Side-chain changes in a minibinder for a helix-turn-helix regulator

Our starting design was an 84-residue helical minibinder, seated against a helix-turn-helix transcriptional regulator from Actinomycetes. Three of its helices lay across the target's strands, the proline-rich loop between them and a neighbouring helix. All the structures and outcomes here are model predictions, untested by experiment.

Target sequence: MATQLAEACPIVEVLDHVAGKWSIGIIVAAANGPVRFTELERTVEGISRRMLTLNLRKLERDGLLVRTVYPTVPPKVEYTLTDMARELYASLSGLLGWAERHRGEIACARAVYDAAS

Starting binder sequence: SSEDRRRDTLMLFRLIAKALEEQLGVDTRPYMGIYRRIKAGDEELGEDFWIALHDITVAFDYESEQDFLRVFLKMLKRFKRKYQ

Structure prediction before any mutation:
Amino acid sequence: MATQLAEACPIVEVLDHVAGKWSIGIIVAAANGPVRFTELERTVEGISRRMLTLNLRKLERDGLLVRTVYPTVPPKVEYTLTDMARELYASLSGLLGWAERHRGEIACARAVYDAAS
Amino acid sequence: SSEDRRRDTLMLFRLIAKALEEQLGVDTRPYMGIYRRIKAGDEELGEDFWIALHDITVAFDYESEQDFLRVFLKMLKRFKRKYQ
């Protein structure tokens, strides 16, 4: 019988690609429809343009985003979640809700611990 | 994919180069070596060019189409120096 740890290694590798700080932020920002680069730059707090460019390429390579190019001058580029990414977003929503509900409790526990050190 | 990015890059190059000629009177022939190398599958140049084109296209708010065209021309000159 394979253990959960033995089967989790490939799953952890996939999660490293999609659970990164920037990847999650981008997926959440794109959840409501197509988004443009400047919208993502404003929405994903703290991301640099270089990191946004690299992470958009990564998400596209991983099949989580589709890039659409409109042939205008200047060109217009939009990013859209794939069906796979929307499924991931649905799974992430529960974790995000948990984090929001417990953020204050975690901060308090840290403060108590740090004060006792 | 890299093939999709190359196709988009070539399409955009042609579109913007035409606009440079029509709106600013720029002769684009000196820069067509870049286009031909991307078309022939030069992956290093093609990826570098796509990143640069994406950056100037999506990350700036231009007051006019001509302002964008001047930025693109500056990018072409930089690439000509770097790759040719």

On the binder's first helix, D8 formed a salt bridge with target R67, while M11, L12, L15, I16 and A19 covered the target's stretch from V69 to P75. From the third helix, E47 paired with target R57, W50 rested on target R67, and H54, T57 and V58 met the target's F37, P75, V77 and Y79. The fourth helix brought E65, F68 and L69 against target V73. Each step mutated the working design, meaning the best one so far.

We begin with T57D and A59F, which together scored below the starting design. Binder T57 had rested on target P75, and binder A59 had only grazed target R49. The mutant could not be placed on the target with confidence, so we have no new contacts to read and cannot assign the loss to either mutation.

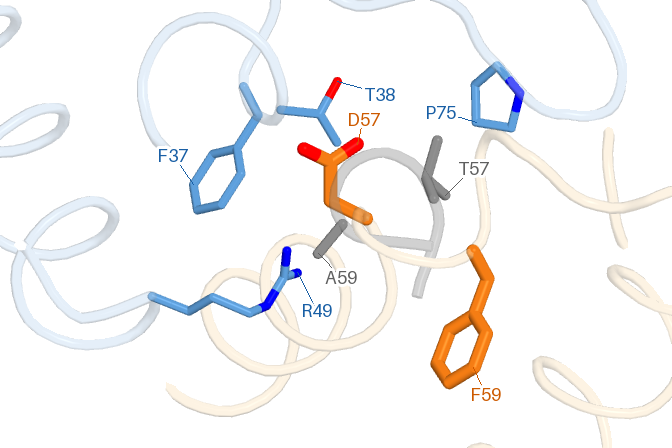
T57D and A59F near target F37, T38, R49 and P75, with old side chains in gray, new ones in orange and target residues in blue. Dashes in these pictures mark polar contacts in a single prediction; the discussion ignores those that don't recur across predictions.

Next came F60E, in a binder loop, and it scored above the start. The phenylalanine had hardly reached target R49. The glutamate formed a salt bridge with target R36 and lay against target T38, with a hydrogen bond to it. A carboxylate probably suited this pairing of a positive charge and a hydroxyl, and the mutant became the working design.

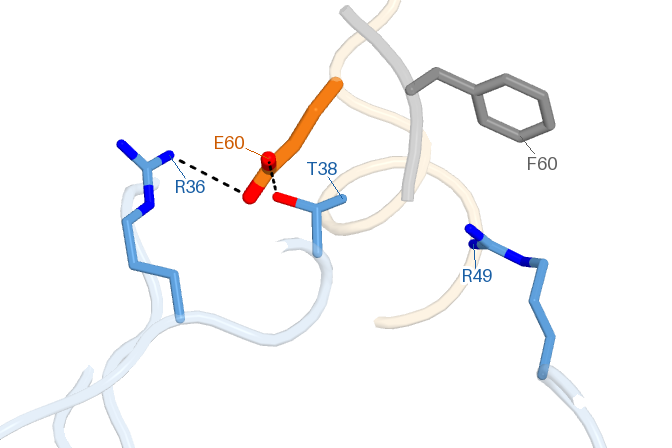
F60E beside target R36, T38 and R49.

With R5E, in the first helix, the binder was predicted to bind more tightly. The arginine had only brushed target R67, and in the starting model it had sat near the like charge of target R57. Glutamate made a salt bridge with that R57, apparently putting an attraction where there had been none. R5E was carried forward.

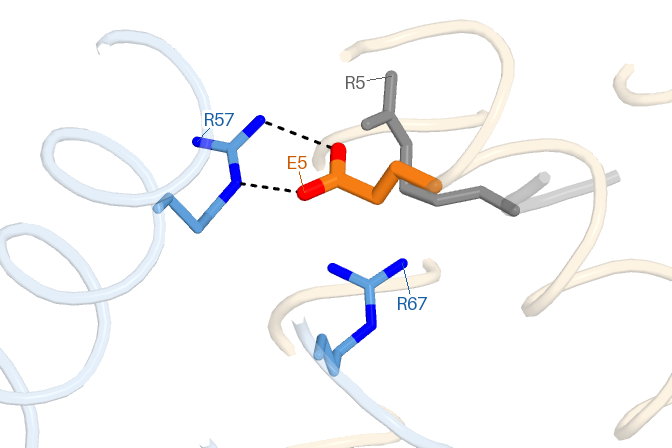
R5E beside target R57 and R67.

At the same position, E5I scored below the working design. Isoleucine made only glancing contact with target R57 and R67, the salt bridge disappeared, and a backbone hydrogen bond between binder V58 and target R49 went too. That suggests the negative charge had itself been useful, beyond simply removing the arginine. The glutamate stayed.

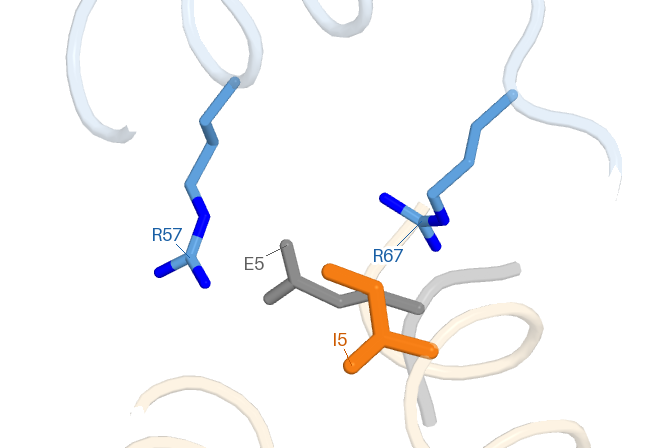
E5I beside target R57 and R67.

In the third helix, W50R was predicted to bind more weakly and was set aside. Tryptophan had lain against target R67, whereas arginine put a positive charge close to target R57. Binder H54 also lost its hydrogen bond to target Y79. Trading a broad ring for a repulsive charge was the likely cost.

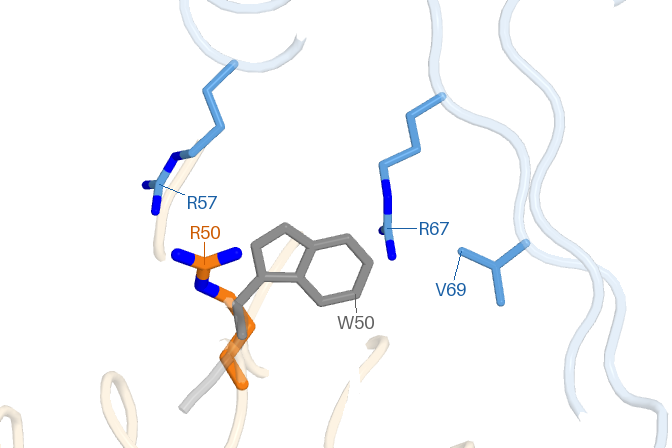
W50R with target R57, R67 and V69.

The following step combined A19N and F68M, and the pair scored above the working design. Binder A19 had scarcely reached target V73, and the longer asparagine settled against it. Methionine covered the same target V73, P74 and P75 as phenylalanine had. Farther off, binder W50 and H54 gained contact with target T53, while some contacts lapsed, including that of binder I16 with target P75. Both mutations were kept, though we cannot separate their contributions.

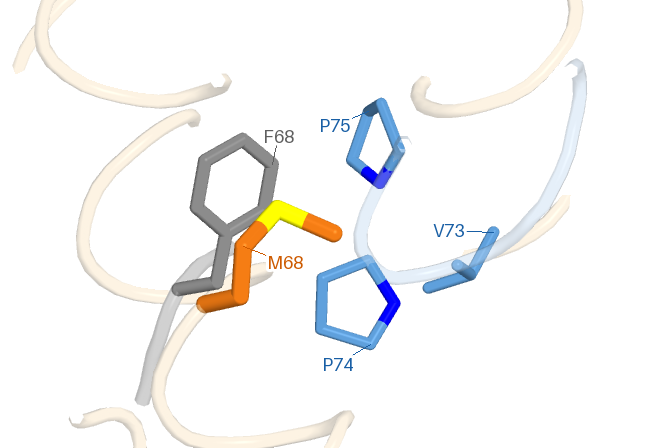
F68M against target V73, P74 and P75.

W50Q and I51D, made together, scored far below this new working design. The tryptophan had spanned target T53, R57 and R67, and glutamine held no lasting contact. The aspartate formed a salt bridge with target R57, which isoleucine had only skimmed, but binder E47 lost its own bridge to that arginine. The pair seems to have swapped one bridge for another while giving up the ring's packing, and neither mutation was kept.

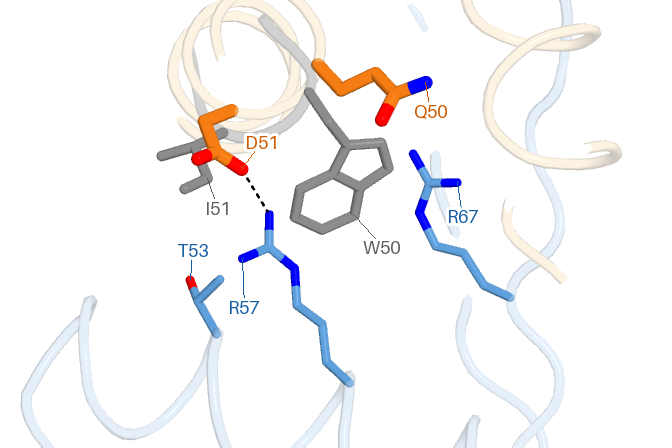
W50Q and I51D near target T53, R57 and R67.

Near the binder's amino terminus, D4K was predicted to bind more tightly. The aspartate had had no steady partner. Lysine reached the target's E60 in a salt bridge and donated a hydrogen bond to the backbone of target R67, plausibly thanks to its length and positive tip. Target R67 also exchanged its bridge with binder D8 for a hydrogen bond with binder H54. D4K joined the working design.

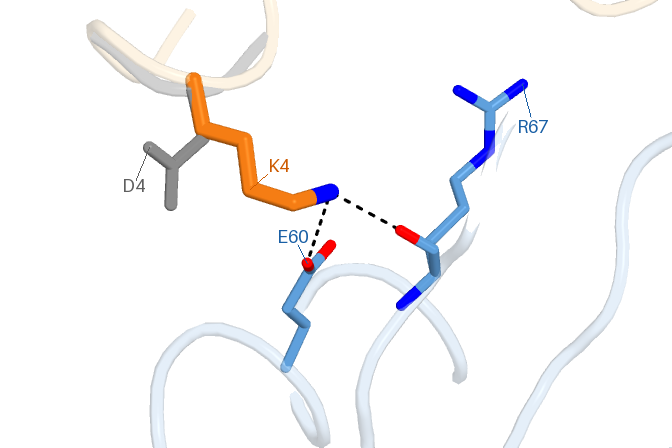
D4K beside the target's E60 and R67.

Then came W50Y, which scored below the working design. Tyrosine still lay against target R57 and R67 but no longer met target T53, and that R67 switched back from binder H54 to binder D8. The smaller aromatic ring apparently did only part of the job, so tryptophan remained.

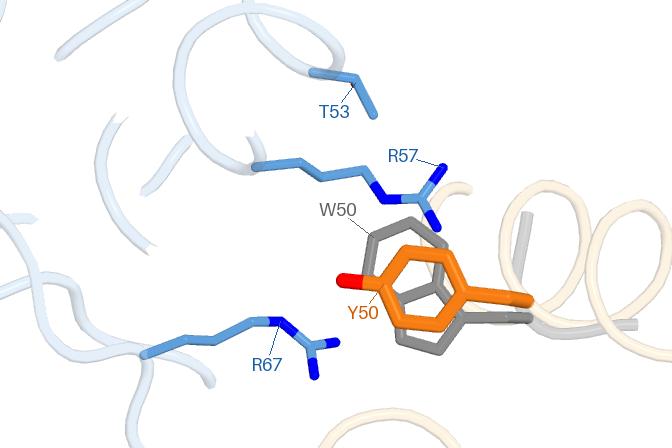
W50Y with target T53, R57 and R67.

The binder carrying T57M was predicted to bind much more weakly and was dropped. Threonine had fitted against target P75 and V77, while methionine touched only the proline. Elsewhere, binder K4 lost its salt bridge and binder W50 left target T53. Perhaps a long side chain in a space suited to a short one displaced the surrounding interface.

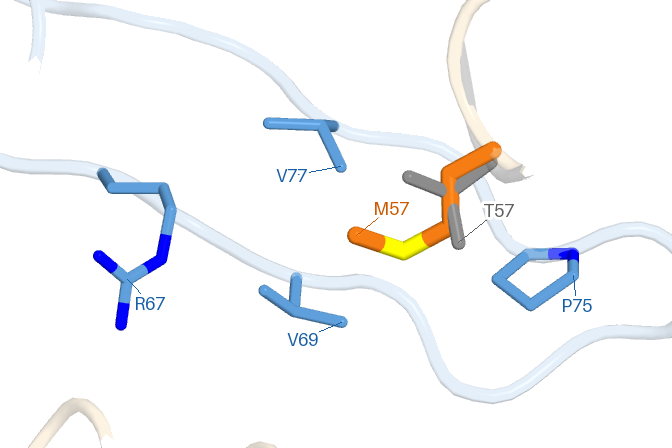
T57M with target R67, V69, P75 and V77.

Back in the binder's loop, E60D scored about level with the working design. Aspartate kept the salt bridge to target R36, along with the hydrogen bond and packing at target T38. This site appeared to accept a carboxylate on either length of side chain. The working design retained glutamate.

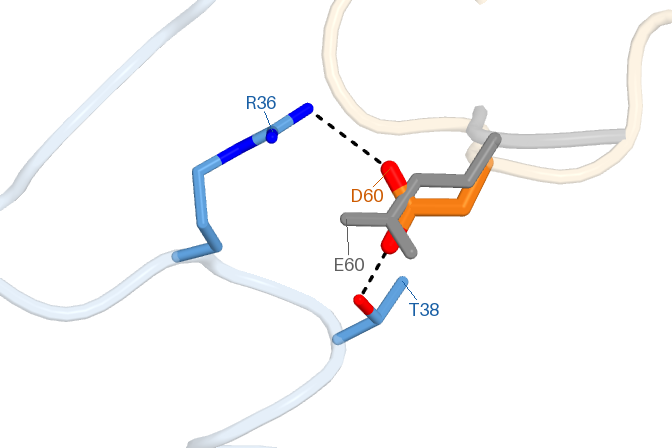
Binder mutation E60D beside target R36 and T38.

The same substitution in the third helix, E47D, scored below the working design and was not adopted. Both acids bridged to target R57, but binder H54 lost its hydrogen bonds to target T53 and R67 and turned to target Y79. One possibility is that holding the bridge with a shorter side chain shifted the helix.

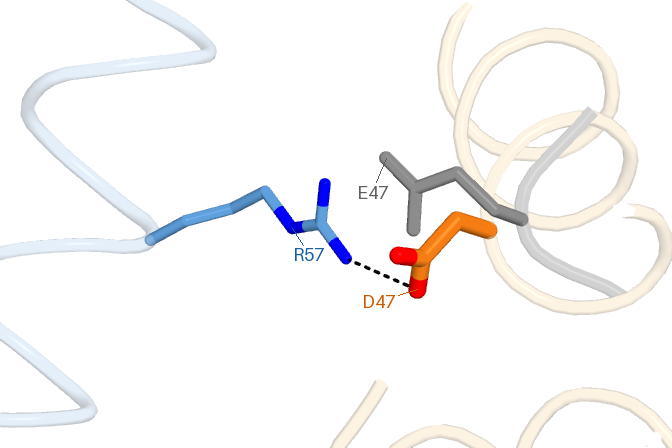
E47D beside target R57.

For L12W, in the first helix, the predicted binding was far weaker. Leucine had sat against target V69 and P75, and tryptophan touched both and added target P71. However, binder K4 lost its hydrogen bond to the target backbone, and binder D8 came away from target V69. The bulky ring may have propped up that end of the helix. Leucine stayed.

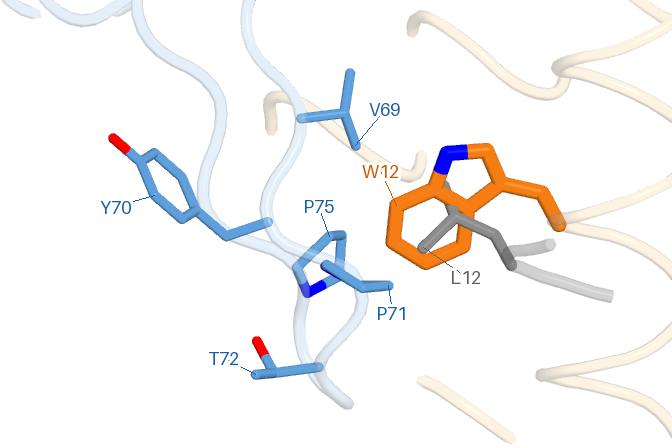
L12W with target V69, Y70, P71, T72 and P75.

V58L scored far below the working design and was discarded. Valine and leucine both rested on target F37, so the local contact does not explain the drop. Binder W50, though, lost its packing on target T53 and R57, which hints that one extra carbon and a different branching disturbed the seating of the third helix.

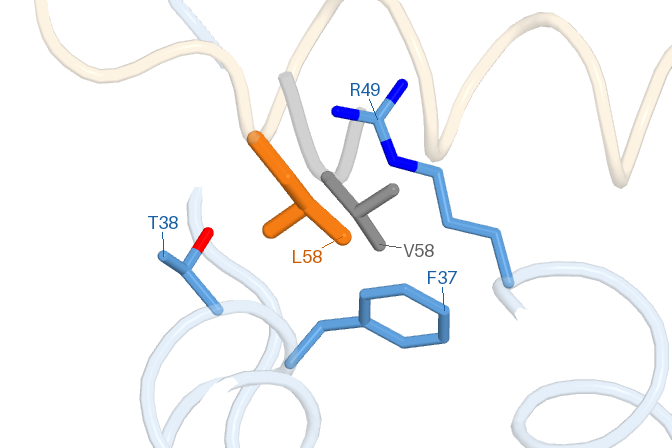
V58L near target F37, T38 and R49.

With E47H, the binder was predicted to bind much more weakly. Histidine lay against target R57 and hydrogen-bonded to it, but the salt bridge was gone, and binder W50 and H54 lost interactions with target T53. A mostly neutral ring was probably a poor substitute for a full negative charge, and glutamate kept its place.

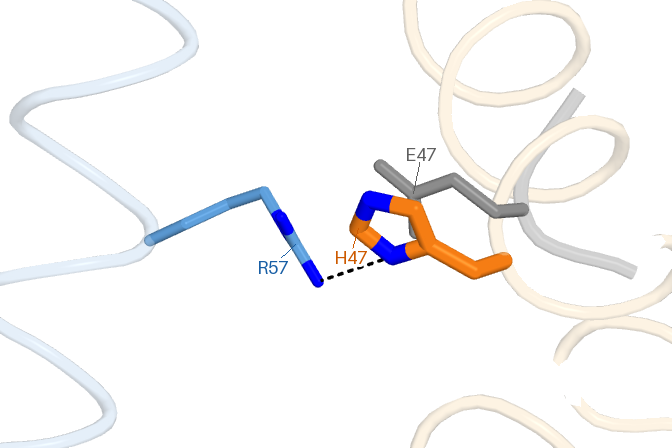
E47H beside target R57.

The next step, W50D, scored far below the working design. Where tryptophan had covered target T53, R57 and R67, aspartate only grazed R57, and binder M11 also left target P71. Even beside two arginines, a complementary charge did not seem to replace a large flat surface. The mutation was left out.

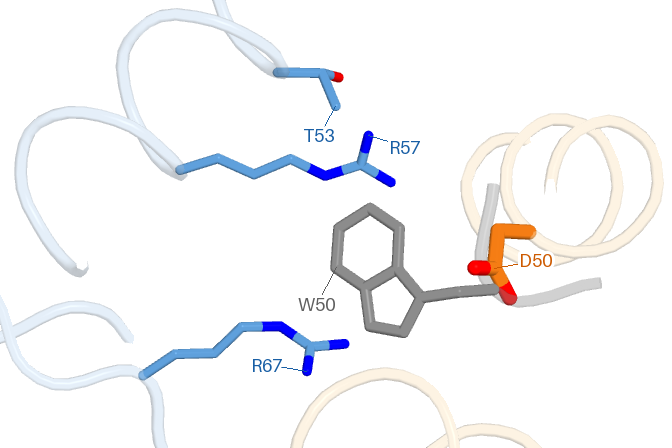
W50D with target T53, R57 and R67.

Made as a pair, E5W and W50V gave much weaker predicted binding. The new tryptophan lay on target T53, R57 and R67, the old tryptophan's partners, and hydrogen-bonded to the target's E60. Valine hardly reached target R57, and the salt bridge from binder E5 was gone. Covering that patch from the first helix apparently did not compensate for the two losses, and both mutations were rejected.

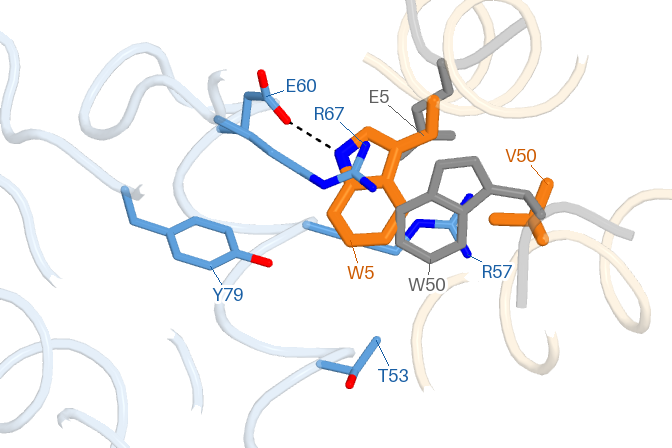
E5W and W50V with target T53, R57, E60, R67 and Y79.

D8P with H54E scored far below the working design, which stayed as it was. Binder D8 had touched target V69, and binder H54 had engaged target F37, T53 and R67. The mutant had no reliable modelled placement. Proline can break a helix and glutamate lacks histidine's ring, but we cannot tell which mattered.

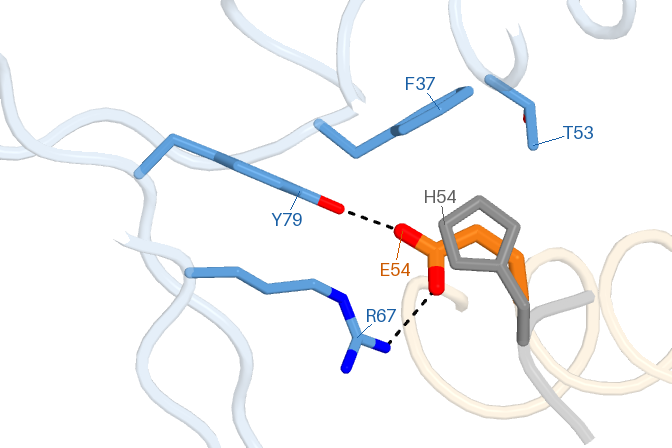
H54E near target F37, T53, R67 and Y79.

The best design overall therefore carried D4K, R5E, A19N, F60E and F68M. It scored far above the start, and its interface was predicted with confidence.

Final binder sequence: SSEKERRDTLMLFRLIAKNLEEQLGVDTRPYMGIYRRIKAGDEELGEDFWIALHDITVAEDYESEQDMLRVFLKMLKRFKRKYQ

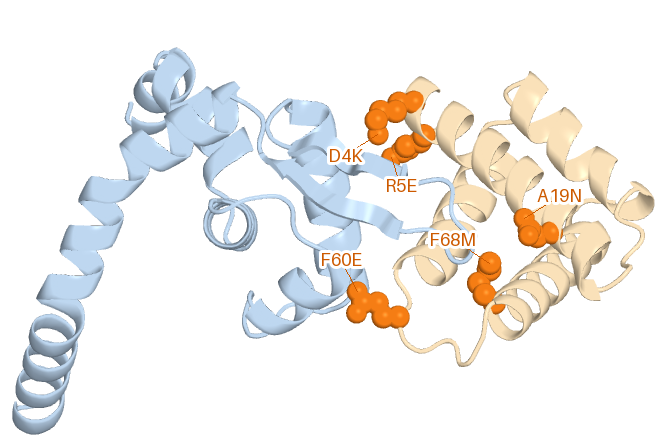
The final complex, with the target in pale blue, the binder in pale orange and side chains that differ from the start as orange spheres.

So what did this target want from a binder? The predictions favored matched charges: glutamates at binder positions 5 and 47 for target R57, either acid at binder position 60 for target R36 and T38, and lysine at binder position 4 for the target's E60. They also favored the broad ring of binder W50 across target T53, R57 and R67, with binder H54 alongside. Every variant that replaced this tryptophan scored lower.

Against the target's nonpolar surface, the models preferred the modest size of binder L12, T57 and V58, together with the pair N19 and M68 around target V73. They argued against enlarging binder positions 12, 57 or 58, shortening or neutralizing the acid at 47, and placing a positive charge next to target R57.